# Nanobody recognition of a bacterial DUF1415 domain-containing protein

Target, a bacterial DUF1415 domain-containing protein: MVVGLNLCPFSHNVIAQDQVYYAICDATIDAQLKQFYVNELQRLLGANENDVATSLLMFTRGLEEFDDYLDLLDWFQQLLEKAELTEHVQLASFHPQYQFEGVAANDLSHFTNRSPYPTIHLLRQDQMTKALAHVLDPKKIYIDNIKTLNKLGRQQVEALCPWGK

Starting nanobody, numbered sequentially along the chain: QVQLQESGGGLVQAGGSLRLSCAASGSTSGINNAGWYRQAPGKEREFVAAISRGGSTIYADSVKGRFTISRDNAKNTVYLQMNSLKPEDTAVYYCAVVDPNRAGFPYWGQGTQVTVSS

Backbone model:
Amino acid sequence: MVVGLNLCPFSHNVIAQDQVYYAICDATIDAQLKQFYVNELQRLLGANENDVATSLLMFTRGLEEFDDYLDLLDWFQQLLEKAELTEHVQLASFHPQYQFEGVAANDLSHFTNRSPYPTIHLLRQDQMTKALAHVLDPKKIYIDNIKTLNKLGRQQVEALCPWGK
Amino acid sequence: QVQLQESGGGLVQAGGSLRLSCAASGSTSGINNAGWYRQAPGKEREFVAAISRGGSTIYADSVKGRFTISRDNAKNTVYLQMNSLKPEDTAVYYCAVVDPNRAGFPYWGQGTQVTVSS
């Protein structure tokens, strides 16, 4: 994802400091998916934020259909709410076929959230608040990234992100 | 999609107070992180204050002790109480709110003007 990591003001600094934890899941059974998610929440919340600022949960099997991924994302959000962890963690979404709700299907802005694998990003609420303190104009970063995608055009964007076809 | 409406700006004498409000609508998951920024004429936009969903706060040094950020999650509203205002606080104030579906990409309001006369 050529432009994905530059689209988030938070992740630019965190990646430069090697503070992203990558977790890979090949489970397809709900009980194993839930256990994986709970384990990774515990890992993130138990770690010093200077060592693990954020986690990427990457799913290598299943969830190829975007609707199935959205069902998982909704389920994980409900689990987060039931565990009363929303004050500490928020979820961001990435998928090879990502589409923003209410945006035309052929809009290039969807590529900002397309990834090689279905992915759920675990973000610390307090780290995101700190990131906001250091960004002078986060809206400009988002607008500039959309302009970049539009200037490249569909063929060039698809060549850079072949998994998103 | 989240839409933000700032209110509460206006003209005030130095030493006075104002309370800004930022009401979010359209959000189904509520407000995550939120912040206030300001932009004076001819200057870059600068950070003022931020608040986490759990209520932890961060302030720019220039406003510590004078400004207080707070939130009411039931109303999906973020506030900035501004006391001991100085002419240097004159700016357009912008609210920013992080949307869970666009983590790292906050939504912005249109801004509200605060003018502090000496």

All structures and binding verdicts here came from computation rather than experiment.

## Trial 1: N32H, S52Q, R53L, R102M

Combining N32H in CDR1, S52Q and R53L in CDR2, and R102M in CDR3 was predicted to be severely damaging. In the starting design, binder N32 hydrogen-bonded to target Q125, R53 lay against target T86, and R102 hydrogen-bonded to target Y142. Losing those bonds may have mattered, but the variant had no reliable pose to examine. The starting design remained the parent sequence.

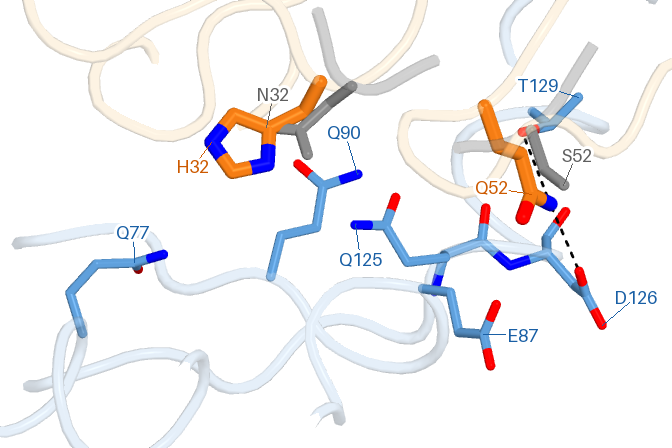
S52Q and N32H near target Q90, Q125, D126 and T129, with old side chains gray, new ones orange and target residues blue. In every panel, a dashed line is a polar contact in that particular model; the text goes by what most predictions agree on, which may be fewer bonds.

## Trial 2: I58Y, A103I

With I58Y in CDR2 and A103I in CDR3, the modelled interface improved. Binder Y58 kept isoleucine's contacts with helical target residues T129 and K130, though not A133. Where alanine had only grazed target C8, I103 reached target M128, a suitable hydrophobic partner. Binder N32 also gained a hydrogen bond to target Q90, while R102 lost its bond to target Y142. Both mutations entered the parent sequence, their contributions unresolved.

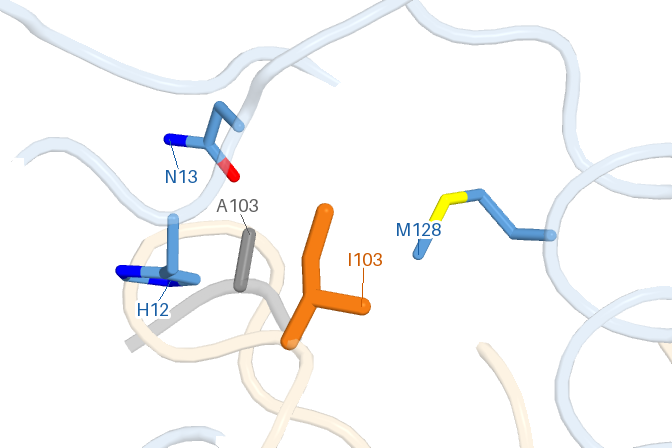
A103I near target H12, N13 and M128, with the old binder laid onto the new pose.

## Trial 3: R53L, I103N

The pairing of R53L with I103N was predicted to be harmful. Binder R53 had spanned target T86, E87 and Q125, whereas leucine reached only T86. N103 exchanged the contact with target M128 for one with P9 and a hydrogen bond to the L7 backbone. Binder N32 also lost its hold on target Q90, so the new bond probably could not offset the losses. Neither mutation was kept.

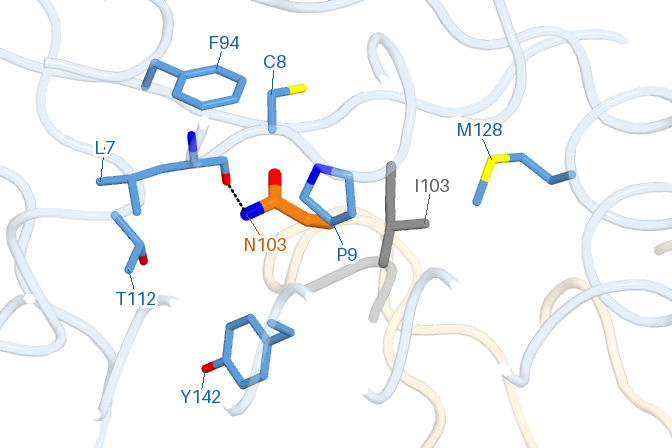
I103N among target L7, C8, P9 and M128.

## Trial 4: G54D

On its own, G54D in CDR2 made the modelled interface deteriorate. Aspartate pressed against target E87, which glycine had scarcely touched, and binder S52 and S56 both lost hydrogen bonds to target D126. A carboxylate beside two acidic residues plausibly unsettled the loop, as might the loss of glycine's flexibility. Glycine stayed.

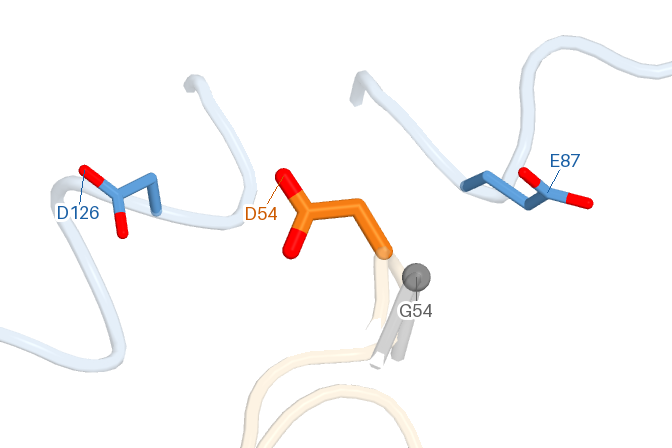
G54D beside target E87 and D126.

## Trial 5: V98N, F105Y

The CDR3 mutations V98N and F105Y were predicted to be tolerated, with little net change. Binder position 98 traded nonpolar contact with target L132 for a hydrogen bond to Q90. The ring at 105 moved from target K139 and Y142 to L132 and P138, perhaps covering for the missing valine. The parent sequence stood.

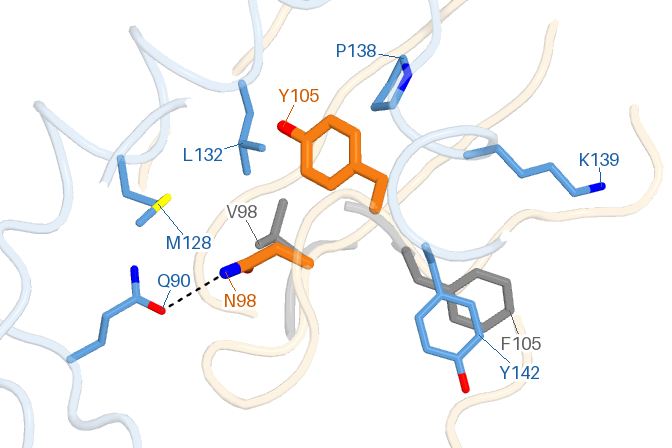
F105Y and V98N with target Q90, L132, P138 and Y142.

## Trial 6: G54I, S56G, Y58R, R102T

A variant carrying G54I, S56G, Y58R and R102T was far inferior by the score and was discarded. It removed the binder S56 hydroxyl that bonded to target D126, put a positive charge where Y58 had met target K130, and shortened the side chain lying against target F100 and Y142. Without a dependable pose, these remained only possible causes.

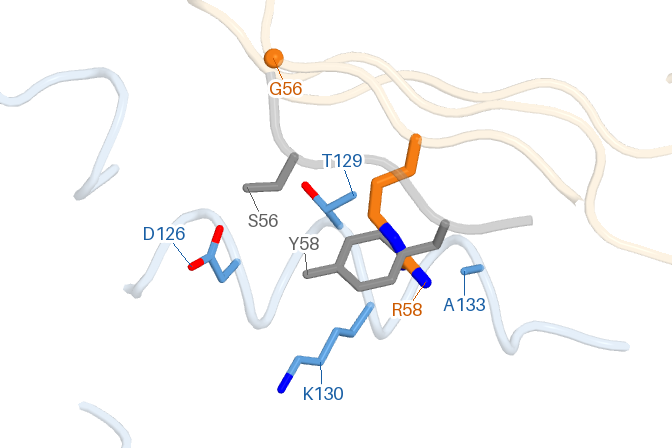
Y58R and S56G near target D126, T129 and K130.

## Trial 7: N33S

The single CDR1 mutation N33S was predicted to be advantageous and joined the parent sequence. Asparagine had hydrogen-bonded to target Q90, Q125 and T129. Serine concentrated on T129, bonding to both its side chain and its backbone, while binder S52 settled against target D126. A small hydroxyl group apparently fitted this helix better, despite having fewer partners.

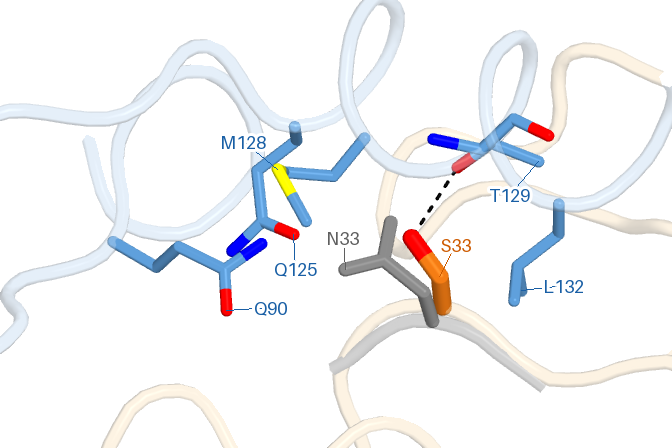
N33S with target Q90, Q125, M128 and T129.

## Trial 8: V98P, F105Y

Together, V98P and F105Y were predicted to be harmless but brought no clear gain. Proline preserved valine's contact with target L132, and tyrosine stayed on target Y142 while leaving K139. Binder N101 gained a hydrogen bond to target Y98, but S56 lost one to target D126. The exchanges seemed to balance, and the pair was not adopted.

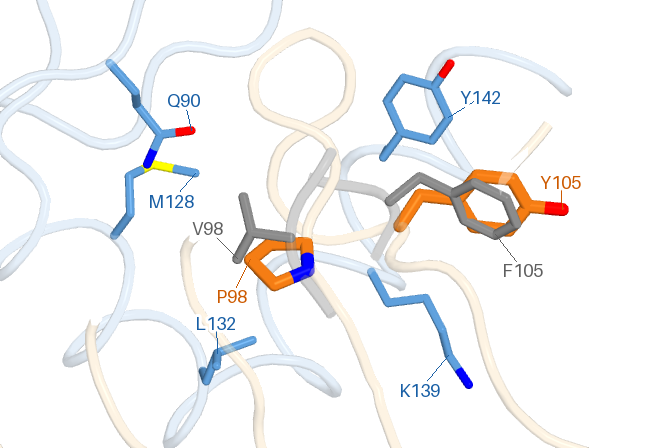
F105Y and V98P near target L132, K139 and Y142.

## Trial 9: R53K, G54Y

The modelled interface deteriorated sharply with R53K and G54Y, and both were dropped. Lysine retained arginine's charge but none of its steady contacts. Tyrosine instead occupied target E87 and Q125, while binder N32 and S52 lost their respective hydrogen bonds to target Q125 and D126. The bulky ring may have displaced this polar network, although its effect was not isolated.

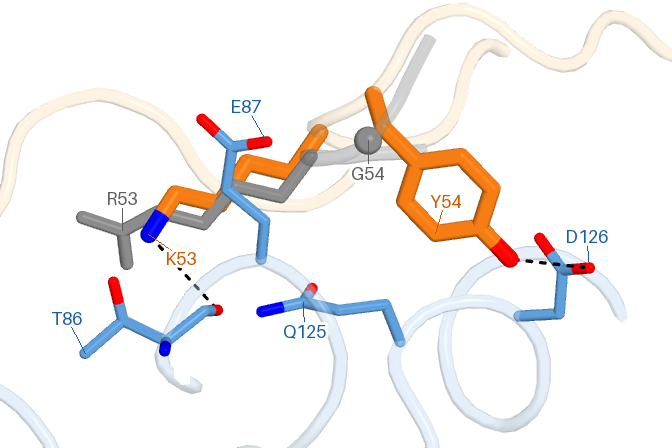
G54Y and R53K beside target T86, E87, Q125 and D126.

## Trial 10: A50V, I103V

A50V in CDR2 and I103V in CDR3 left the modelled interface about level. Binder V50 reached target T129 and A133, and V103 added target I141 and Y142 to the P9 contact that isoleucine made in this parent. However, framework residues Y37 and F47 lost their hold on target L132, possibly cancelling the gains. The parent sequence was retained.

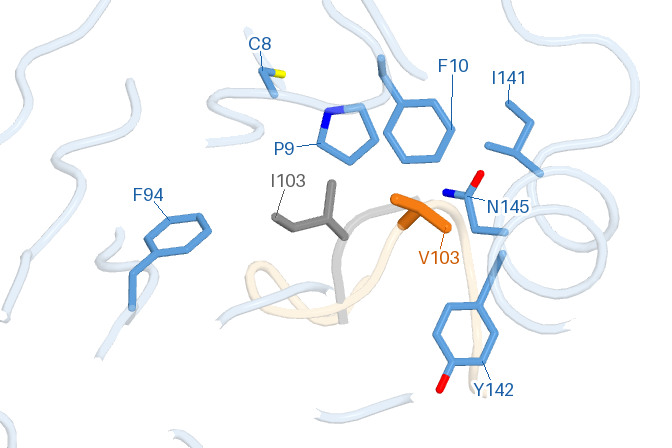
I103V among target P9, I141 and Y142.

## Trial 11: R53F, Y58R, R102Q, G104S

The set R53F, Y58R, R102Q and G104S was predicted to be strongly harmful. Binder R58 formed new hydrogen bonds to target T129 and the D126 backbone, Q102 stayed on target F100, and S104 made only glancing contact. Yet F53 lost arginine's grip on target T86 and E87, the pose shifted, and binder N32 lost contacts with target Q90 and Q125. The new bonds apparently could not compensate, and nothing was carried forward.

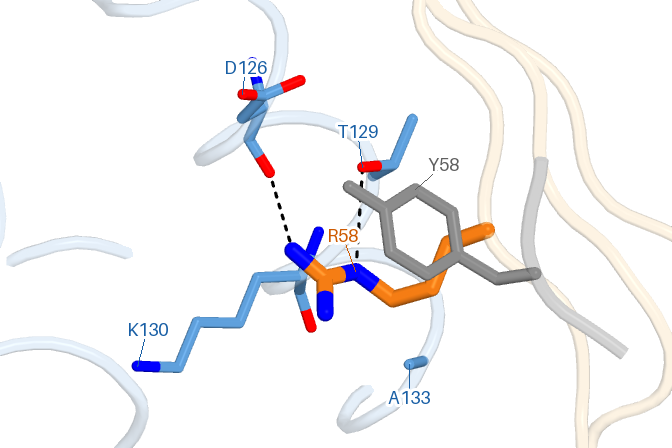
Y58R near target D126, T129 and K130.

## Trial 12: S29T, V98P, F105Y, P106F

S29T in CDR1, combined with V98P, F105Y and P106F, proved superior by the score, and all four entered the parent sequence. Binder T29 rested on target Q77, which serine had only brushed. P98 largely withdrew from target L132, and Y105 kept target Y142. F106 covered both target L132 and P138, a nonpolar patch suited to an aromatic ring, where proline had reached only P138. Since V98P with F105Y had been neutral, the gain probably involved S29T, P106F or both.

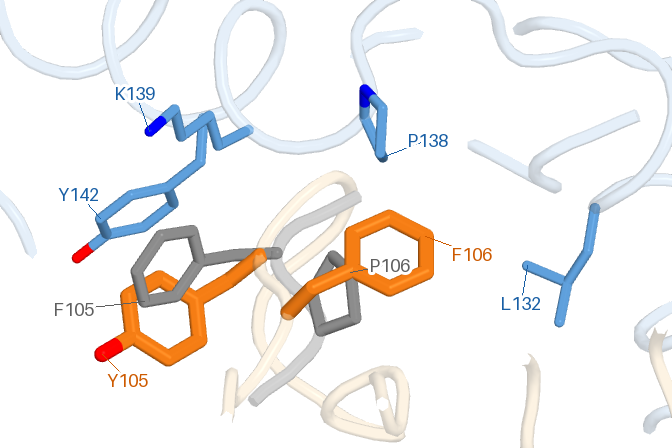
F105Y and P106F with target L132, P138, K139 and Y142.

## Trial 13: A34W

A34W, at the end of CDR1, was predicted to be tolerated, without benefit. Alanine had lightly touched target L132, while tryptophan found no lasting target partner, so its bulk supplied no direct packing. Binder Y58 gained a bond to the target D126 backbone, and T29 left target Q77. Alanine was kept.

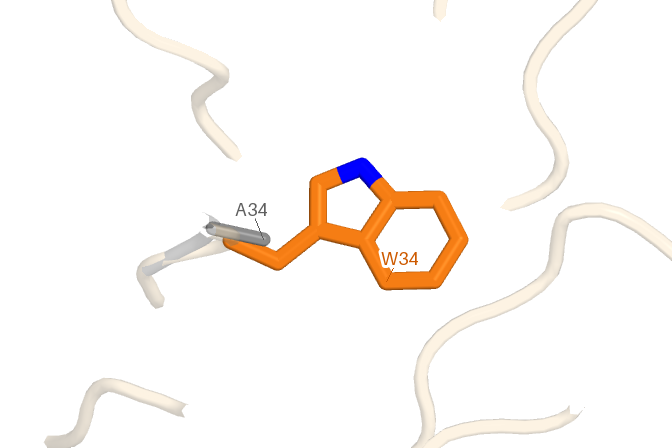
A34W, with no target residue close enough to be drawn.

## Trial 14: N32T, A50F, Y105F, F106H

Introducing N32T, A50F, Y105F and F106H was predicted to be highly damaging, and the parent sequence stood. Binder N32 had bonded to target Q90 and Q125, while A50 and F106 both lay against target L132. A shorter side chain at 32, crowding at 50 or greater polarity at 106 could each have contributed, but no trustworthy pose emerged to distinguish them.

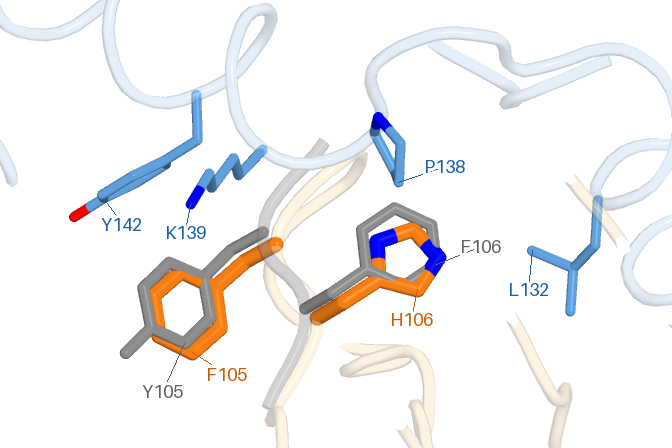
F106H and Y105F near target L132, P138 and Y142, with the variant laid onto the earlier design's pose.

## Trial 15: T28I, S33A, R102G, F106L

With T28I, S33A, R102G and F106L, the design was inferior by the score and was set aside. Binder position 28 stayed clear of the target, and L106 still covered target L132 and P138. Alanine could not maintain serine's hydrogen bond to target T129, and glycine gave up arginine's packing on target F100 and Y142, making these two the likelier causes.

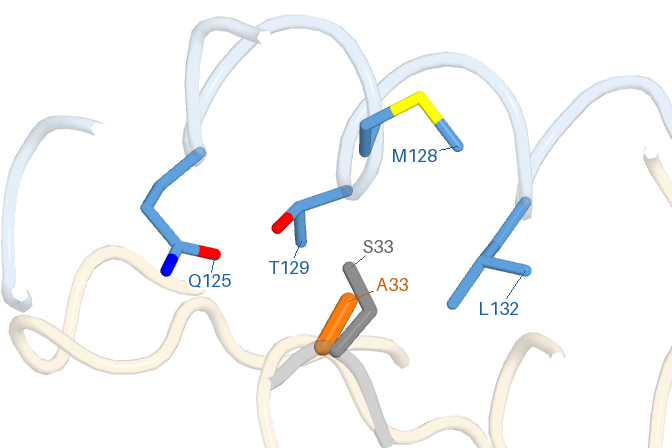
S33A near target Q125, T129 and L132.

## What the target wants from a binder

The best design came from trial 12 and carried S29T, N33S, I58Y, V98P, A103I, F105Y and P106F. Its modelled interface was confident and far superior to the starting one.

Final sequence: QVQLQESGGGLVQAGGSLRLSCAASGSTTGINSAGWYRQAPGKEREFVAAISRGGSTYYADSVKGRFTISRDNAKNTVYLQMNSLKPEDTAVYYCAVPDPNRIGYFYWGQGTQVTVSS

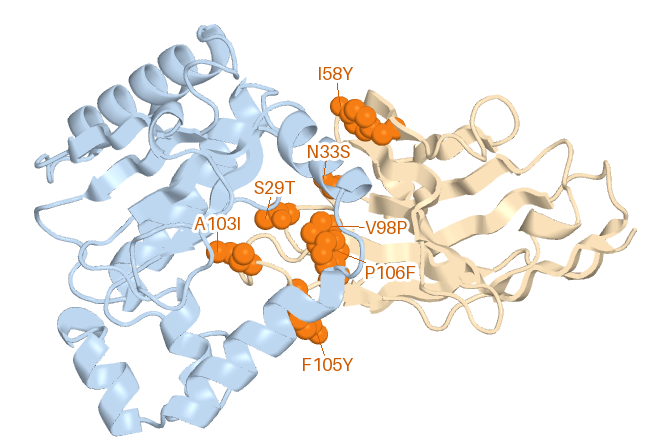
The final complex, with the target pale blue, the binder pale orange and side chains differing from the start as orange spheres.

The predictions favored compact polar side chains facing target Q90 and the helix around T129. Binder N32 bonded to Q90 and Q125, S52 and S56 to D126, and S33, the only improvement tested alone, to T129. Binder N101 added bonds to target S93 and N113.

Aromatic residues suited the surrounding surface: binder Y37, F47 and F106 around target L132, A133 and P138, Y58 over target T129 and K130, and Y105 against target Y142. Long arginine side chains reached target T86, E87 and Q125 from binder position 53, and target F100 and Y142 from 102. Every variant replacing either scored worse, though always with other mutations present.

The models argued against an acidic residue at binder position 54, and less conclusively against bulk there. They also disfavored variants that gained new contacts while loosening the polar network at target Q90, Q125 and D126.